The target was the putative toxin-antitoxin system toxin component, PIN family, from Candidatus Nealsonbacteria.

Target sequence: MRVVLDTNVIVSGLFWSKIPGKVLGKCQKEYTLCFTKETFLELRKTLSYPKFTPYIQKLTFTLEEFLVRLVEKALVISKPSQRISVVKEHPSDNKFLACAITGQASFIISGDKHLLKLKEFQGIPIVSPREFLKIIGK

Starting minibinder sequence: QLSDEEELEFNKKLKREFVSLLRKVLASGGSSSSPLFEEIMELYFDILEKNYKIFEKEIKKKR

Co-folded model of the target and the binder:
Amino acid sequence: MRVVLDTNVIVSGLFWSKIPGKVLGKCQKEYTLCFTKETFLELRKTLSYPKFTPYIQKLTFTLEEFLVRLVEKALVISKPSQRISVVKEHPSDNKFLACAITGQASFIISGDKHLLKLKEFQGIPIVSPREFLKIIGK
Amino acid sequence: QLSDEEELEFNKKLKREFVSLLRKVLASGGSSSSPLFEEIMELYFDILEKNYKIFEKEIKKKR
């Protein structure tokens, strides 16, 4: 099963053990994460913001080691096959839709209200982290 | 000229080689924000993009 996590789900999952941590841990262990170049570079850039430095320093591994582990196990798509412009209010969210379509993901997991209100895109369900855990029985 | 199966194996081997190289860079560097780490990641994505057609074909086969 292939899944797309938005950037904030991964960031929250890396630093917090509750719902986002359960989702990230489950996906890394049992599923295949999909990334494009654009979504992976956004994750790397977001984790570089100074406000996350204290959280990164508490990890038992480096940020770069985390990123290498993600790439090693992920489905990595260098260029999505389609340009997507469905989310007008937050155009940056369209990259996750493009990633999911190109990777033929089973789910898009997001806390972003603009993505969530679509409910699905081209047959791919868009769910919150909490909803995803209910669907997989955890 | 490579077959579809040979290109899939090439992409898997390519990823393994880039992951190994990134780990060597991390082991040898004092800085976790090495410009070399970024250059290697960009090179990986560039090479992967050149092989994109085979990857897309494999995705469609599996659904």

All structures and changes in binding described here were computed, and none was checked by experiment.

## Design 1: Leu48Phe and Phe55Asn

Both mutations lay in the binder's second helix, where Leu48 packed against target Val76, and Phe55 against target Leu75 and Ile77. The variant was predicted to bind less tightly than the baseline, which was still the starting design. It could not be placed reliably on the target. Crowding at position 48 or loss of a nonpolar surface at 55 could have been responsible.

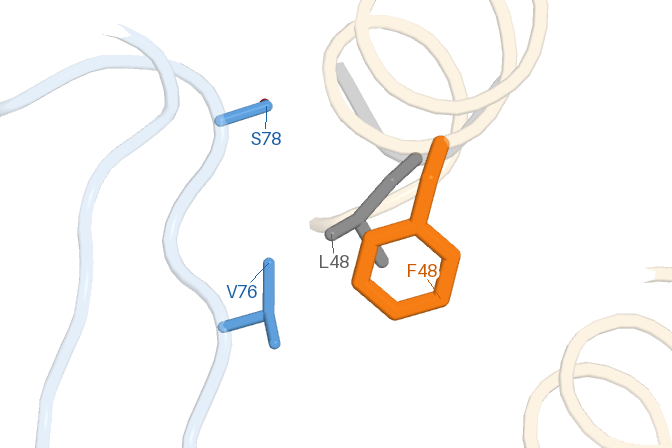
Leu48Phe is overlaid on the earlier pose near target Val76 and Ser78, with the old side chain gray, the new one orange and target residues blue. Only one of the repeated predictions is pictured each time, with dashes for its possible hydrogen bonds; some don't hold up in repeat predictions, and the text doesn't count them.

## Design 2: Ser33Met

Ser33, in the binder's second helix, had no lasting contact with the target. With Ser33Met, the baseline was matched in predicted binding and stayed in place. The longer, nonpolar methionine found no steady partner either, which probably explained the tie.

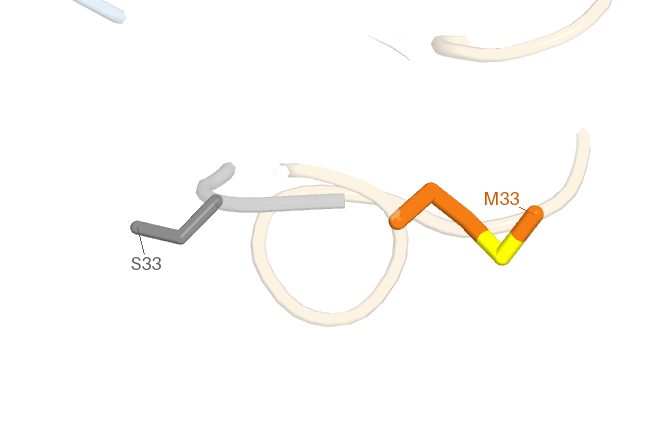
Ser33Met is shown with the old binder overlaid on the new pose and no target residue close enough to draw.

## Design 3: Lys15Glu and Leu26Phe

In the binder's first helix, Lys15 hydrogen-bonded to the backbone of target Val71, Glu72 and Ala74, while Leu26 packed against target Glu64 and Glu65. The design came out behind the baseline in the prediction, with no dependable binding pose. Backbone carbonyls at the end of a helix suit a positive hydrogen-bond donor, a role glutamate cannot fill. The bulkier Phe26 may also have contributed.

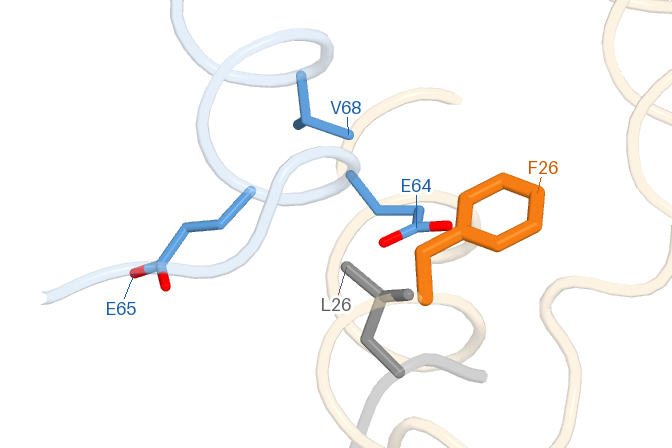
Leu26Phe is shown near target Glu64, Glu65 and Val68.

## Design 4: Glu49Asp

Binder Glu49 lay against target Ser78 in a loop, and the two shared a hydrogen bond involving the backbone. Given Glu49Asp, binding was expected to be essentially unaltered, and the baseline was kept. The shorter aspartate only grazed target Ser78 and Lys79, suggesting that the original contact added little.

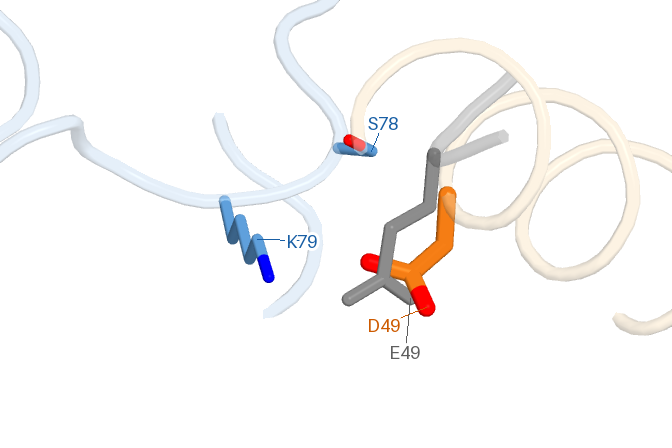
Glu49Asp is shown beside target Ser78 and Lys79.

## Design 5: Val19Arg and Leu48Val

Val19, in the binder's first helix, rested on target Val68 and Glu72, while binder Leu48 covered target Val76. Together the mutations yielded a looser predicted binder, whose position on the target was uncertain. Arginine may have been too large for a snug site, or valine too short to cover the target strand.

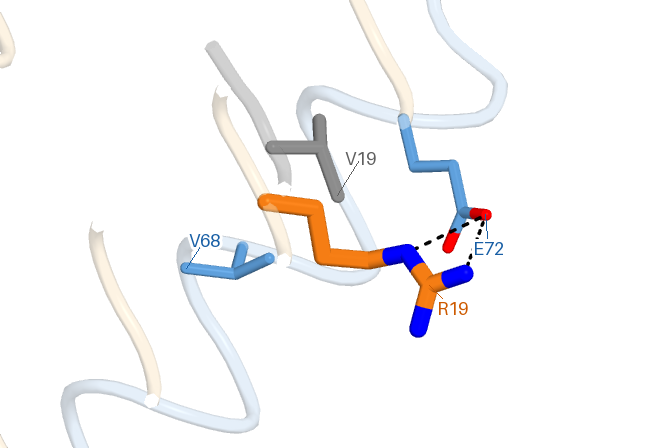
Val19Arg is shown near target Val68 and Glu72.

## Design 6: Phe37Arg and Phe55Arg

Binder Phe37 packed against target Glu64 and Val68, and binder Phe55 against target Leu75 and Ile77. The modelled complex was weaker than that of the baseline and had no trustworthy arrangement. Placing charges against nonpolar side chains was a likely cost, since charged groups resist leaving water, although neither mutation was tested alone.

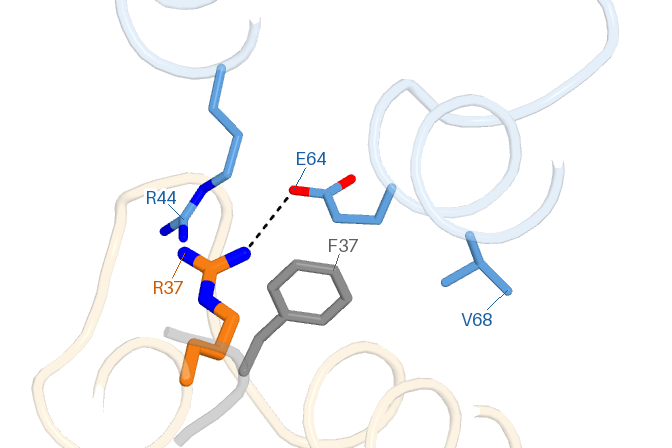
Phe37Arg is shown among target Arg44, Glu64 and Val68.

## Design 7: Ile59Thr

Ile59, near the end of the binder's second helix, touched target Leu75 and Gln104. Ile59Thr was predicted to equal the baseline and was not adopted. The smaller, more polar threonine held no steady contact, so the isoleucine's packing appeared dispensable.

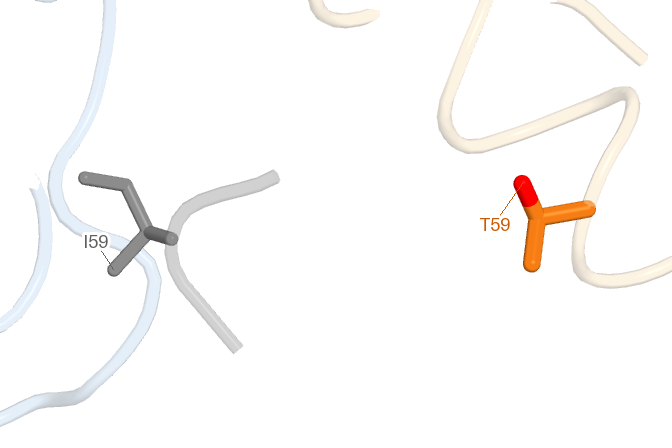
Ile59Thr is shown with the old binder overlaid on the new pose and no target residue near enough to draw.

## Design 8: Val19Asn and Arg63Ser

Binder Val19 sat against target Val68 and Glu72, whereas Arg63, the binder's last residue, only brushed target Gln104. The prediction put this design behind the baseline and gave no reliable pose. Because Arg63 made so little contact, the likelier cause was the polar asparagine facing target Val68.

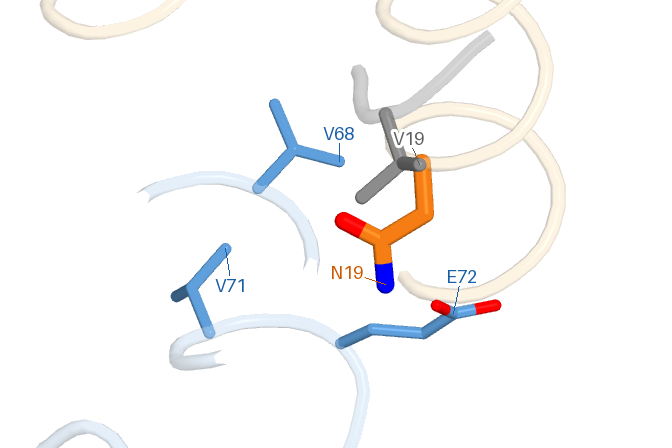
Val19Asn is shown near target Val68, Val71 and Glu72.

## Design 9: Val19Tyr and Ile59Asn

These mutations replaced binder Val19, on target Val68 and Glu72, and binder Ile59, on target Leu75 and Gln104. Binding was expected to be diminished, and the pose was again unresolved. Since position 59 had tolerated threonine, suspicion fell on the bulky tyrosine. Taken with the arginine and asparagine variants, this suggested that position 19 suited a small nonpolar residue, though it was never mutated alone.

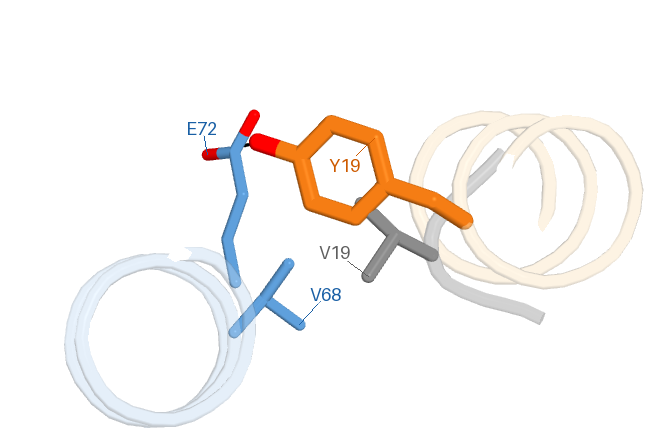
Val19Tyr is shown against target Val68 and Glu72.

## Design 10: Ile59Leu

This mutation exchanged binder Ile59, which touched target Leu75 and Gln104, for its isomer. It yielded a binder computed to be about equivalent to the baseline, which was retained. Leu59 made no persistent contact, while binder Tyr44 came to rest on target Val76. Position 59 again seemed peripheral.

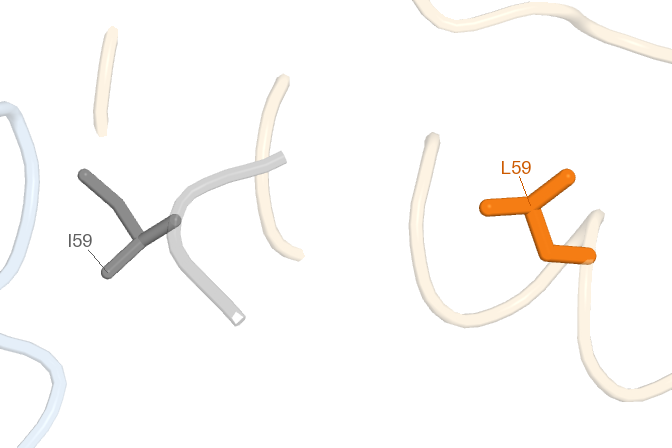
Ile59Leu is shown with the old binder overlaid on the new pose and no target residue within drawing range.

## Design 11: Glu49Ala and Lys60Gln

Binder Glu49 packed and hydrogen-bonded with target Ser78, while binder Lys60 had no regular partner. The variant was predicted to bind about as tightly as the baseline and was set aside. Ala49 scarcely reached target Ser78, Gln60 stayed unengaged, and binder Ile59 lost target Gln104. As with aspartate, shortening residue 49 apparently cost little.

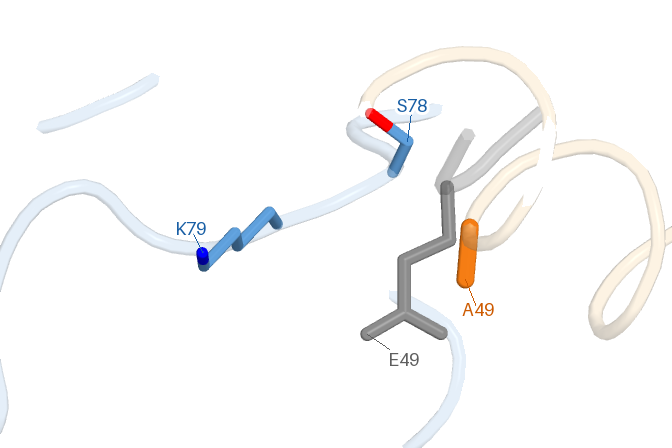
Glu49Ala is shown beside target Ser78 and Lys79.

## Design 12: Asn51Ala and Tyr52Glu

In the binder's second helix, Asn51 made no stable contact and Tyr52 packed against target Thr102. With both mutations, the baseline was outperformed by a wide predicted margin, and this design replaced it.

Glu52 hydrogen-bonded to target Ser78, while Ala51 remained out of contact. Binder Tyr44 gained packing on target Val76, and binder Ile59 lost target Gln104. A flexible polar side chain may have suited the target loop better than a ring, and alanine may have steadied the binder's helix. The two contributions could not be separated.

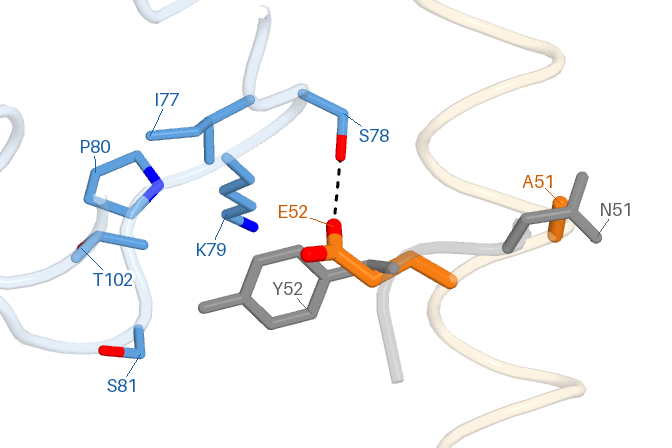
Tyr52Glu and Asn51Ala are shown with target Ile77, Ser78, Lys79, Pro80, Ser81 and Thr102.

## Design 13: Phe37Leu and Glu52Arg

In the new baseline, binder Phe37 packed against target Glu64 and Val68, and binder Glu52 hydrogen-bonded to target Ser78. The design came out level in the prediction and was not carried forward.

Leu37 kept only target Glu64, and Arg52 packed against target Ser78. Binder Met41 gained target Leu67 and Val68, and binder Ser34 gained target Glu64. Binder Lys15 lost its packing on target Val71, and binder Glu42 its salt bridge to target Lys37. Gains may have offset losses, but a negative charge at 52 did not appear essential.

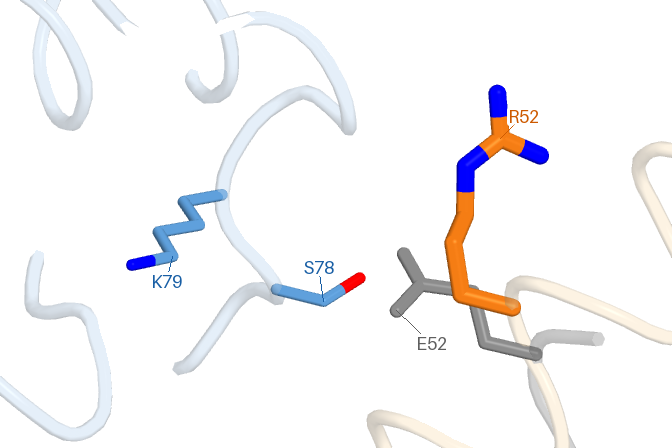
Glu52Arg is shown beside target Ser78 and Lys79.

## Design 14: Arg23Glu and Met41Gln

Arg23, in the binder's first helix, packed on target Val68 and formed a salt bridge with target Glu72. Met41, in the second, packed on target Phe40. Given these mutations, binding was expected to weaken, so the baseline stood.

Glu23 paired with target Arg69 instead, and Gln41 kept target Phe40 while hydrogen-bonding to target Arg44. That arginine switched its salt bridge from binder Glu38 to Glu42. The new polar contacts apparently did not repay the loss of the original ion pairs or of methionine's nonpolar character.

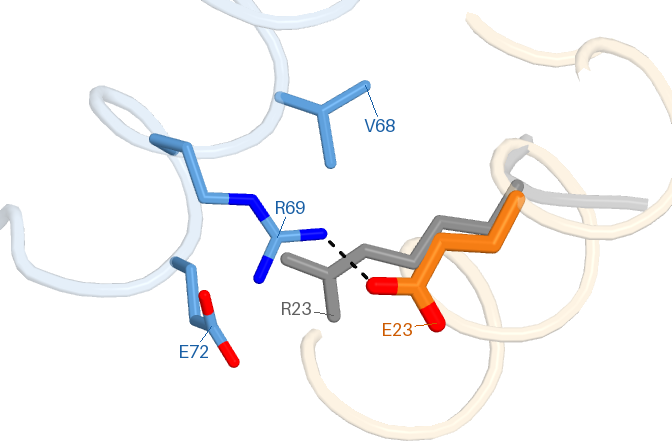
Arg23Glu is shown with target Val68, Arg69 and Glu72.

## Design 15: Arg23Met and Met41Val

Binder Arg23, on target Val68 and Glu72, and binder Met41, on target Phe40, were both replaced with nonpolar residues. The pair yielded a looser predicted binder and was dropped.

Met23 still touched target Val68, Val41 still touched target Phe40, and binder Ser32 gained a hydrogen bond to target Glu64. The salt bridge to target Glu72 was gone, as in the previous design, making it a plausible common cause. However, both designs also removed Met41, and valine is shorter and less suited to a helix.

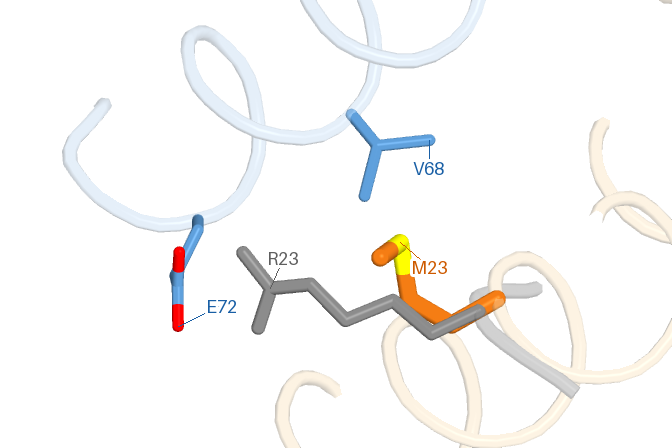
Arg23Met is shown near target Val68 and Glu72.

## Design 16: Glu38Asp

Glu38, in the binder's second helix, packed against target Arg44 and formed a salt bridge with it. The Glu38Asp variant was predicted to bind more tightly and became the baseline. Asp38 preserved the salt bridge, and binder Phe37 now also packed on target Arg44. The shorter acid may have held the arginine where the neighboring ring could reach it.

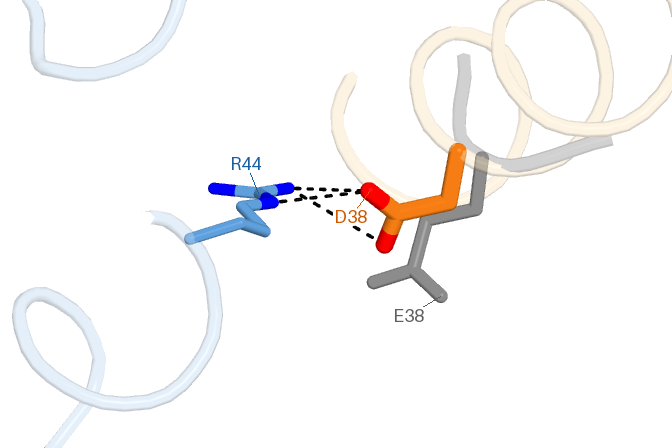
Glu38Asp is shown with target Arg44.

## Design 17: Leu48Pro

By this stage, binder Leu48 packed against target Val76, Ile77 and Ser78. With Leu48Pro, the baseline remained the better predicted binder by a large margin.

Pro48 retained only target Val76. Binder Lys15 lost its hydrogen bonds to target Val71 and Glu72, while binder Met41 and Tyr44 moved onto target Val71. Proline cannot donate a backbone hydrogen bond, so in mid-helix it probably distorted the binder and disturbed distant contacts as well as local ones.

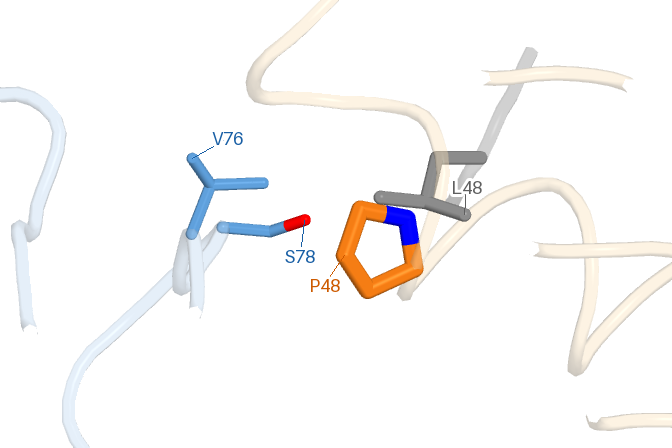
Leu48Pro is shown near target Val76 and Ser78, with the old binder overlaid on the new pose.

## Design 18: Ser33Met and Ser34Pro

At the start of the binder's second helix, Ser33 had no steady partner and Ser34 hydrogen-bonded to target Glu64. The design came out ahead of the baseline in the prediction and was adopted.

Met33 packed on target Glu64, Pro34 lightly touched target Arg44 and Glu64, and binder Leu26 gained target Val68. Proline fits well in a helix's first turn and may have stiffened it, positioning the methionine. Ser33Met alone had been neutral, but on an earlier baseline, so the credit could not be assigned firmly.

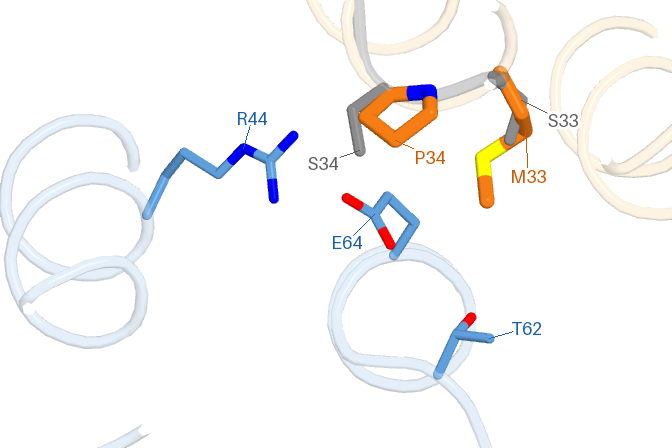
Ser34Pro and Ser33Met are shown near target Arg44, Thr62 and Glu64.

## What the predictions favored

The best design carried Ser33Met, Ser34Pro, Glu38Asp, Asn51Ala and Tyr52Glu. Its modelled interface was well defined, and it was predicted to bind far better than the starting design.

Final sequence: QLSDEEELEFNKKLKREFVSLLRKVLASGGSSMPPLFDEIMELYFDILEKAEKIFEKEIKKKR

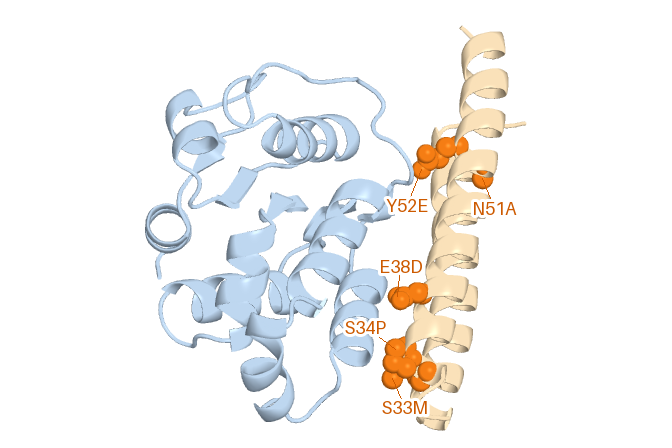
The final complex is shown with the target pale blue, the binder pale orange and the side chains that differ from the start as orange spheres.

The predictions favored a nonpolar core on the binder. Leu22, Leu26 and Phe37 covered target Val68, with the compact Val19 nearby. Met41 and Phe45 met target Phe40, while Tyr44, Phe45 and Leu48 covered the target strand at Val76.

Around this core, they favored matched polar groups. Binder Lys15 donated hydrogen bonds to the target backbone, and binder Arg23 paired with target Glu72. The binder's acids Asp38 and Glu42 met target Arg44 and Lys37, respectively, with the short aspartate preferred at 38. They also favored a long polar residue at binder position 52, beside target Ser78, together with Ala51, and the Met33 and Pro34 pair at the start of the helix. Binder positions 49 and 59 were tolerant.

The changes to avoid, mostly inferred from paired mutations, were large or polar residues at binder position 19, loss of the positive charge at 15 or 23, and charged or polar replacements for Phe37, Met41 or Phe55. The clearest predicted liability was proline within the helix at position 48.